# Designing a minibinder against an Actinomycetes N-acetyltransferase

Target sequence: MSSSVGAYHSDITFLGRRTGRAGGGKSGRSRDAPPVSVRKVNVPELLTARLRLRPLRAGDEEPLYELLSDPEAARFLPFPVTRELVAQHVDELLTADYPEGMGSYAWEDRETGEFAGHGDLAPSKELGDGRPEVGWYLMPSYQGRGLATEALDAVLGHAFGTLRVPEVVALVHEENVRSRRVAERLGFAEAGRGLHYGGPHIVYVRGAAGAVRGTAPGAA

Starting binder sequence: PTIQEFFLELVIFMIKAFRSGKPPDEEEARAIFEKYRSLLANKEDIEEFIRRILEAKNFNELFDTLEDAADVLVADEEDFIKVYNQLRAIRRFL

Here is the predicted structure of the unmutated complex.
Amino acid sequence: MSSSVGAYHSDITFLGRRTGRAGGGKSGRSRDAPPVSVRKVNVPELLTARLRLRPLRAGDEEPLYELLSDPEAARFLPFPVTRELVAQHVDELLTADYPEGMGSYAWEDRETGEFAGHGDLAPSKELGDGRPEVGWYLMPSYQGRGLATEALDAVLGHAFGTLRVPEVVALVHEENVRSRRVAERLGFAEAGRGLHYGGPHIVYVRGAAGAVRGTAPGAA
Amino acid sequence: PTIQEFFLELVIFMIKAFRSGKPPDEEEARAIFEKYRSLLANKEDIEEFIRRILEAKNFNELFDTLEDAADVLVADEEDFIKVYNQLRAIRRFL
């Protein structure tokens, strides 16, 4: 498994929901908003050498189901993945009231157009402190090629460069060695451990390090 | 059949009902409870939980009710912990 279960989830589509307001409350006020025919307030498209990271969309349910039902992904989920759960999950992601520039991506292979993976950048519902959290999954045929590191580097560039957040977190199951290596390659450091998402997780934190490069690796 | 399967089936039942926009089918809910009845503790409380599940208006109310039901209807502590963690994980996923 990756830490992709850390997808921020704003259950904002449900009126009157109390717990769905943990991440920046949707009943904040632009309520009288006119019909929202504007572009989605989701993530921008991001391009890497090999991937197109585009907003998640209707129609991604089947590849996302295939991705999440893969035995390696399912190993770290404490519930069986079903098509009904994935369909509902996609509906929530598509209707969520994310902060501008945050949301869910589908990752596409730039050469073939194939669905290669999925990731999120969203305020952490699990930690409850509003820090942006990243999560990620790769299809089995796309693993082992450095693509998670490549995609997340672009997401972090967006988070720090465009959104100007001070730090990003990732929650990674302790036994998910592959995802721990990705986080560590991307400069995340272990900041704690706890029971999250139904199991023992490491809390990884990465600060916006570019301007202090000479100090980050060993000079701080 | 396991107690984890019971709760998952209730979640899926209500997902289908919410997505259809029609009231959840009481006979179907009762059939799910009957299918798993031998695994449940405190069977005198089943009717109340059937009512509360059928009255849930959204996922927040549903999961509040299911967490309460796990506390009352699941006797084994290890099973309770597994069900509770499963429900919390699904709730976050949705």

All structures and outcomes here are computed predictions, and none has been tested by experiment.

## Round 1

What does I90L/F93M do in the binder's fifth helix?

Prediction: It destabilizes the complex. In the starting design, I90 rests on target F79, while F93 nestles among target L68, F79, L85, V86 and H89. The variant cannot be placed reliably, perhaps because the new side chains fit this largely hydrophobic patch less well.

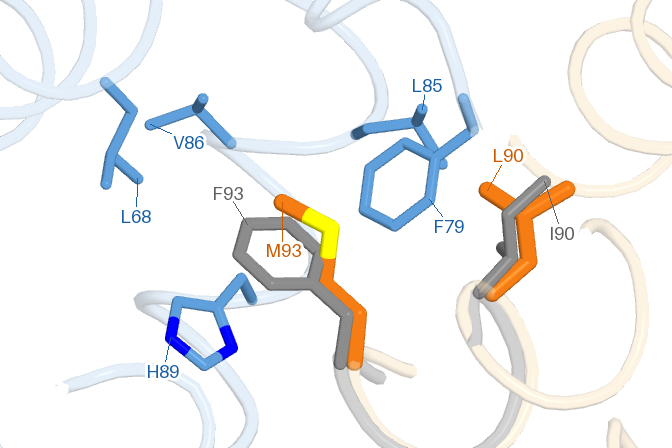
I90L/F93M overlaid on the earlier pose near target F79 and H89, with old side chains gray, new ones orange and target residues blue. In every panel, a dashed line is a polar contact in that particular model; only those that persist from model to model count as bonds in the text.

## Round 2

How does the starting design respond to L8V/F93R?

Prediction: The complex is strongly destabilized, and no dependable pose emerges. Valine shortens the first-helix side chain that lay against target P80. Arginine brings a charge to the greasy site of binder F93, where burying it would probably be costly.

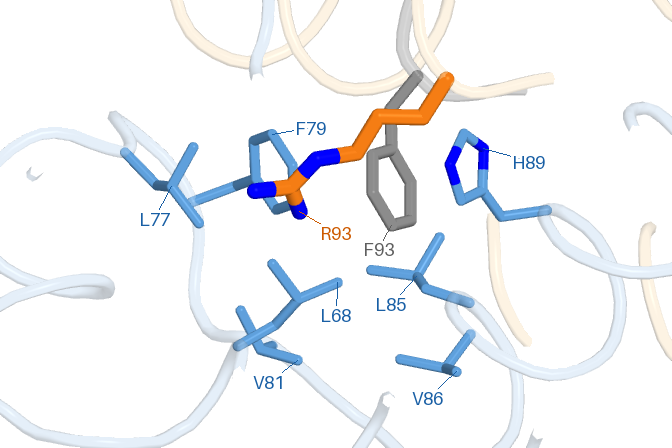
F93R overlaid on the earlier pose near target L68, F79 and L85.

## Round 3

What about A89K/F93Y, both in helix 5?

Prediction: Stability falls sharply, leaving the binder's placement uncertain. Binder A89 sat against target P78 and F79, where a long, charged lysine may not fit. Tyrosine keeps the ring at 93 but adds a hydroxyl that could lack a partner.

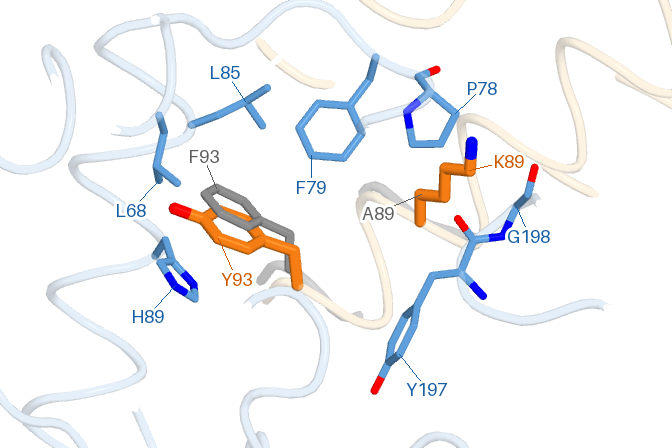
A89K/F93Y overlaid on the earlier pose near target P78, F79 and H89.

## Round 4

How does R19M/D64T, in helices 1 and 4, fare?

Prediction: This pair greatly destabilizes the complex and gives no trustworthy pose. Binder R19 touched target A87, hydrogen-bonded to Q88 and formed a salt bridge with D91. Methionine cannot replace those polar interactions, making it the likelier cause, since binder D64 had no lasting contact.

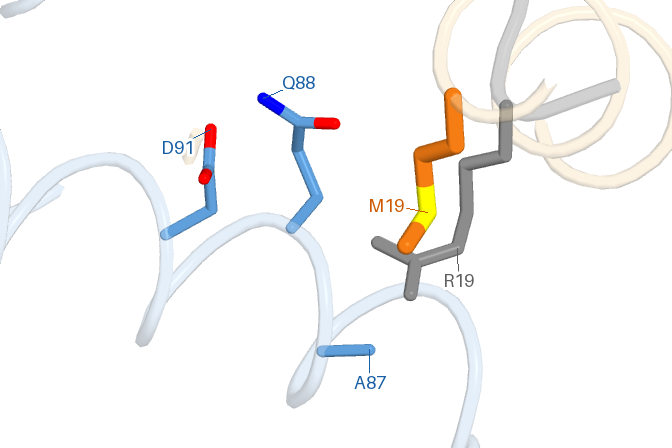
R19M with target A87, Q88 and D91.

## Round 5

What follows from V11E/F59Y, also in helices 1 and 4?

Prediction: Stability is essentially unchanged, though the pose differs. Binder Y59 retains the packing on target Q88 and adds a hydrogen bond to it, while E11 loses the valine's faint touch on target L85. An extra hydrogen bond need not bring a net gain, and the starting design remains the working design.

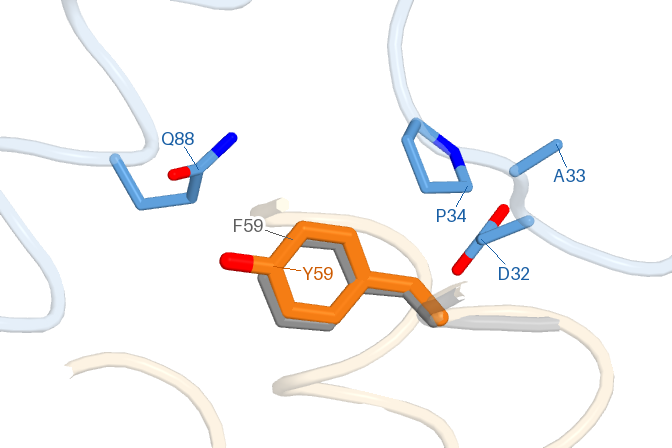
F59Y near target Q88, with the old binder overlaid on the new pose.

## Round 6

And if the edits are V11K/N58E?

Prediction: The complex is much less stable, with no convincing pose. Binder V11 only grazed target L85, and loop residue N58 had no regular partner, so the old contacts do not explain the loss.

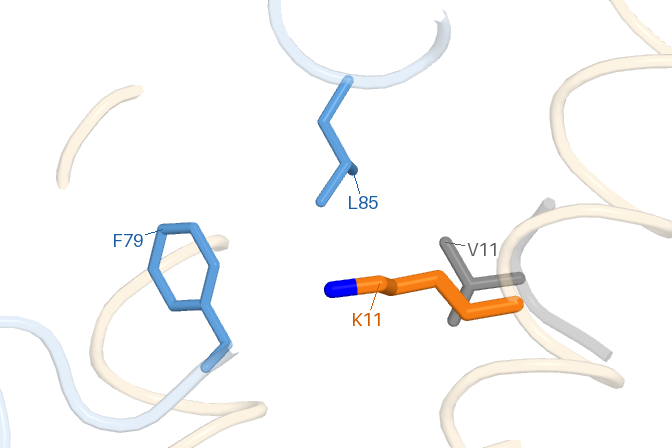
V11K overlaid on the earlier pose near target F79 and L85.

## Round 7

Where does N60Q/F93T lead?

Prediction: It leads to a large destabilization and an unresolved pose. Binder N60, in helix 4, made no persistent contact. Suspicion therefore falls on threonine at 93, which is probably too small and polar for the patch around target F79 and L85.

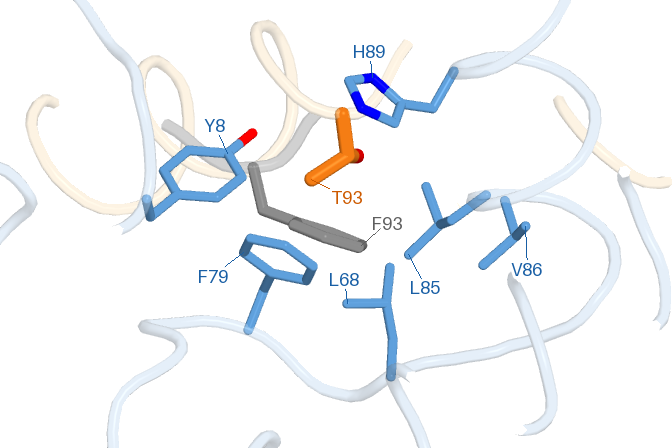
F93T with target L68, F79, L85 and H89.

## Round 8

What happens with L8F/R88K, in helices 1 and 5?

Prediction: The complex is stabilized. Binder F8 keeps the contact with target P80 and also reaches T82, plausibly because its ring offers a broader surface. Binder K88 merely brushes target R17, and as the pose adjusts, binder F93 loses target V86. Both edits enter the working design.

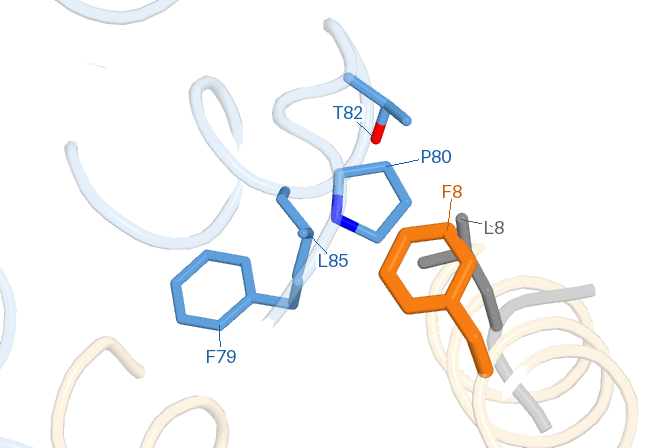
L8F with target F79, P80, T82 and L85.

## Round 9

How does R91D/L94R play out at the binder's C-terminus?

Prediction: It severely destabilizes the complex, and the pose is in doubt. Binder L94 lay against target L85 and Q88, a contact that a charged side chain may suit poorly. Binder R91 had no stable target contact, but reversing its charge could also matter.

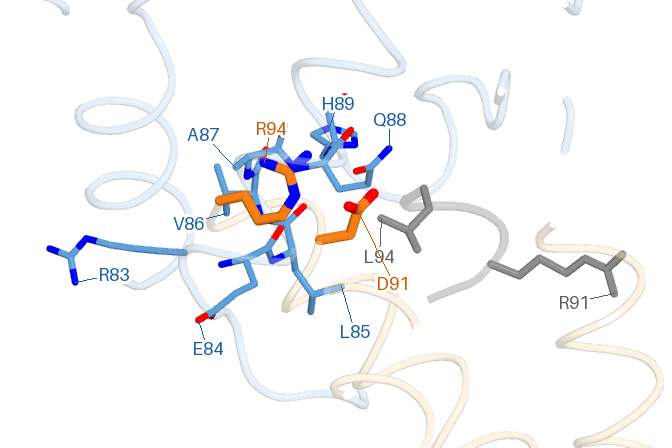
R91D/L94R overlaid on the earlier pose near target L85 and Q88.

## Round 10

What comes of I90Y/R92E in helix 5?

Prediction: Stability drops steeply, without a credible pose. Binder R92 leaned on target Y197 and formed a salt bridge with E126, which a glutamate would be expected to repel. Tyrosine at 90 may also crowd target F79.

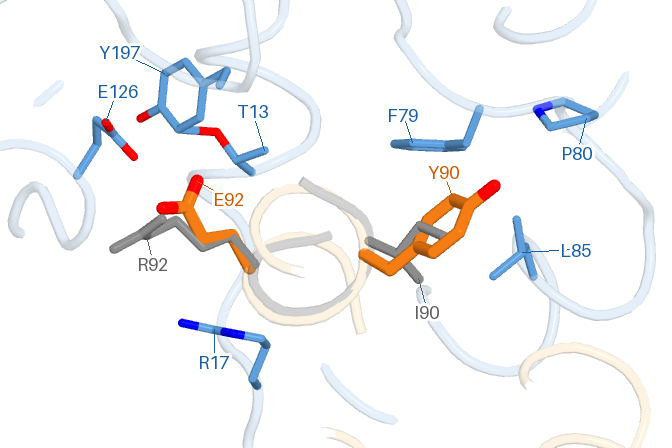
I90Y/R92E overlaid on the earlier pose near target F79, E126 and Y197.

## Round 11

How does Q86M/F93L, in the same helix, compare?

Prediction: This pair stabilizes the complex and joins the working design. Binder M86 packs against target F79, which the glutamine only skimmed. In a shifted pose, binder L93 gives up target L68 and L85, gains Y8, and keeps F79 and H89, including the backbone hydrogen bond. Position 93 can evidently do without a ring, though the gain may come from M86.

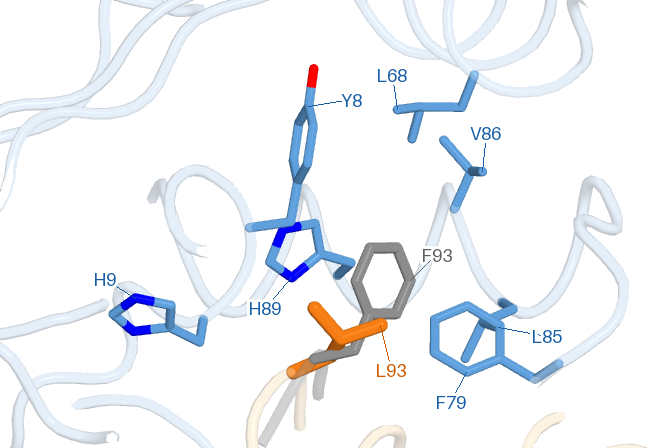
F93L with target Y8, F79 and H89.

## Round 12

What is the effect of F8L/N60L/L93Q/L94W?

Prediction: The complex is heavily destabilized, and no pose is well supported. The edits remove the binder ring that covered target F79, P80 and T82, put a polar amide at 93, and add bulk at 94 beside target L85. Any of these could contribute. Binder N60 had hardly touched target S27.

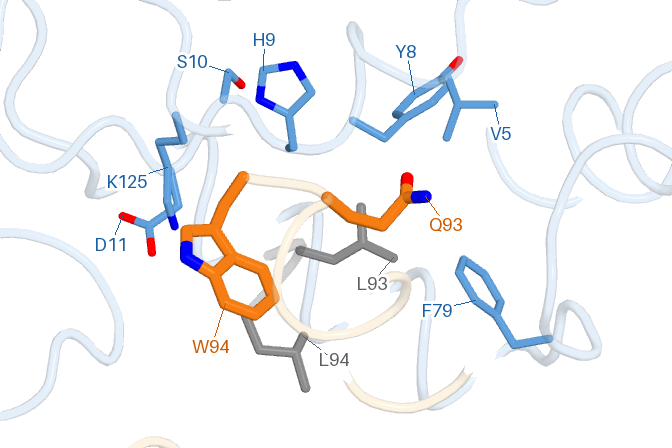
L93Q/L94W overlaid on the earlier pose near target Y8 and F79.

## Round 13

What does N58D/A75D/N85Y/L93F bring?

Prediction: It brings a more stable complex, and all four edits are carried forward. In helix 5, binder N85 scarcely reached target G198. With the pose shifted, Y85 packs against target Y8, D11, I12 and L195 and hydrogen-bonds to the backbone of D11 and I12, a plausible use of both ring and hydroxyl.

Binder F93 regains target L68 and L85 while losing Y8, and the two loop aspartates make no lasting contact. No single edit's share is isolated.

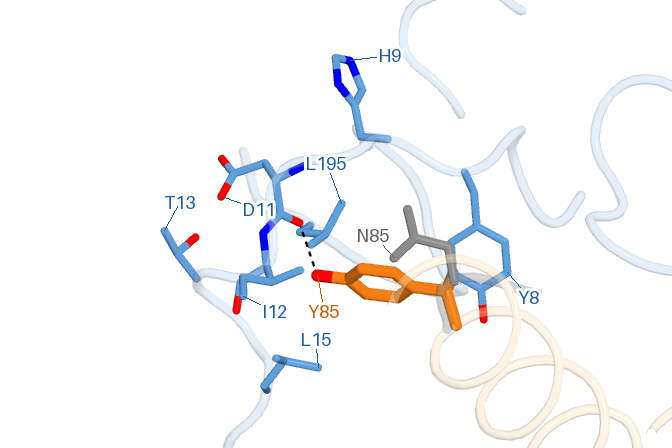
N85Y with target Y8, D11, I12 and L195.

## Round 14

How does the working design take I12V/K16S/D64A/L87T?

Prediction: These edits destabilize the complex. The pose moves, and binder V12 still meets target E84, but S16 loses the lysine's salt bridge to it and nearly all the packing. That loss is the likeliest explanation, as binder positions 64 and 87 have no consistent target contact before or after.

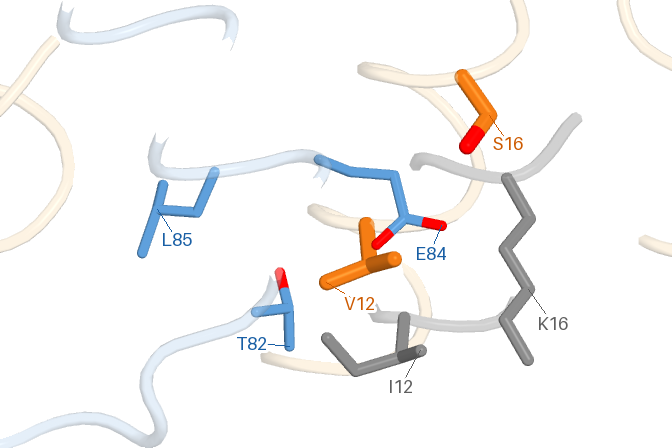
I12V/K16S with target T82, E84 and L85.

## Round 15

What changes with R19Q/N60A?

Prediction: Stability declines. In the altered pose, binder Q19 still hydrogen-bonds to target Q88, but loses the D91 salt bridge, the bond to A87's backbone and the packing on A87 and Q88. Binder position 60 loses only a glancing touch on target T19. Together with round 4, this suggests that arginine's charge and reach matter.

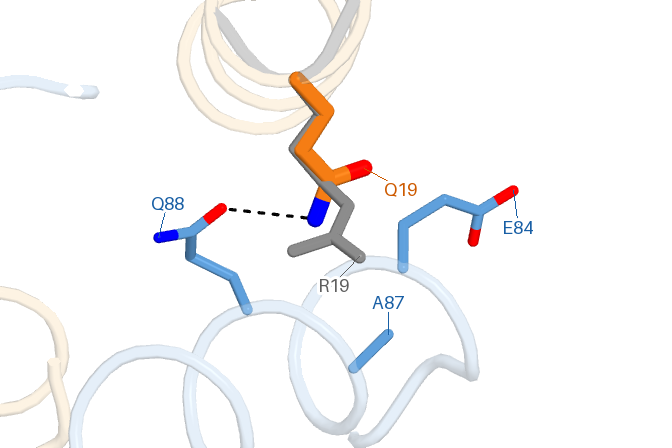
R19Q near target A87 and Q88, with the old binder overlaid on the new pose.

## Round 16

What results from I81V/K88R/A89G/F93M, all in helix 5?

Prediction: A far less stable complex results. Binder G89 loses target Y8 and barely meets P78 and F79, and glycine may also loosen the helix. Binder M93 keeps target F79 and H89 but loses L68 and L85, while binder R88 approaches the like charge of target R17.

Binder V81 loses a light touch on target I12. As the pose shifts, binder Y85 trades target Y8 for G198 and binder M86 picks up target P78, apparently too little to compensate.

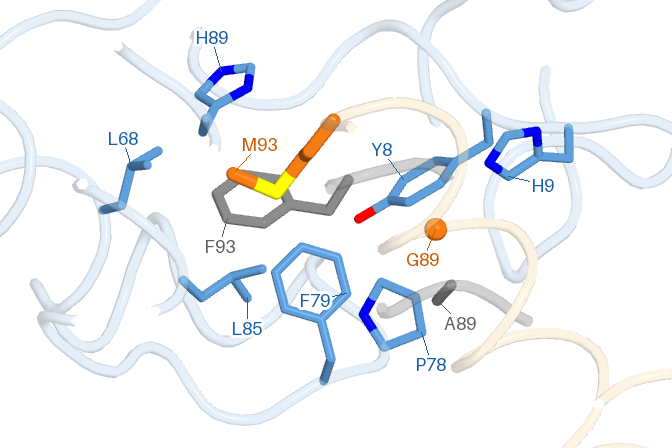
A89G/F93M with target Y8, P78, F79 and H89.

## The final design

The best design is the working design from round 13: PTIQEFFFELVIFMIKAFRSGKPPDEEEARAIFEKYRSLLANKEDIEEFIRRILEAKDFNELFDTLEDAADVLVDDEEDFIKVYYMLKAIRRFL

It carries L8F/N58D/A75D/N85Y/Q86M/R88K and is predicted to form a much more stable complex than the start, with a confidently modelled interface.

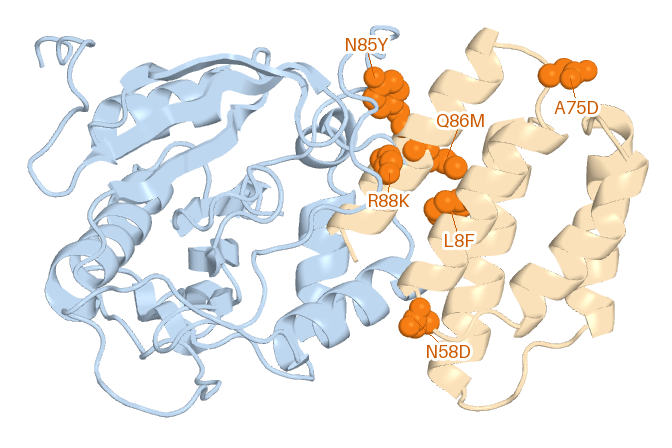
The final complex, with the target pale blue, the binder pale orange and side chains that differ from the start as orange spheres.

## What this target wants

The predictions favor hydrophobic packing around target F79 and L85. On the binder, this means phenylalanine at 8, small alanine at 89, isoleucine at 90, phenylalanine or leucine at 93, and leucine at 94. Binder I12, I15 and F59 add packing along the target helix bearing E84 and Q88, while tyrosine at binder position 85 engages the target's N-terminal loop.

They also favor long, positive side chains facing the target's acids: binder K16 with target E84, R19 with D91, and R92 with E126.

Variants that removed those charges, put polar side chains or methionine at 93, or replaced A89, I90 or L94 were all predicted to be less stable. Such changes look best avoided, although each was tried only alongside other edits.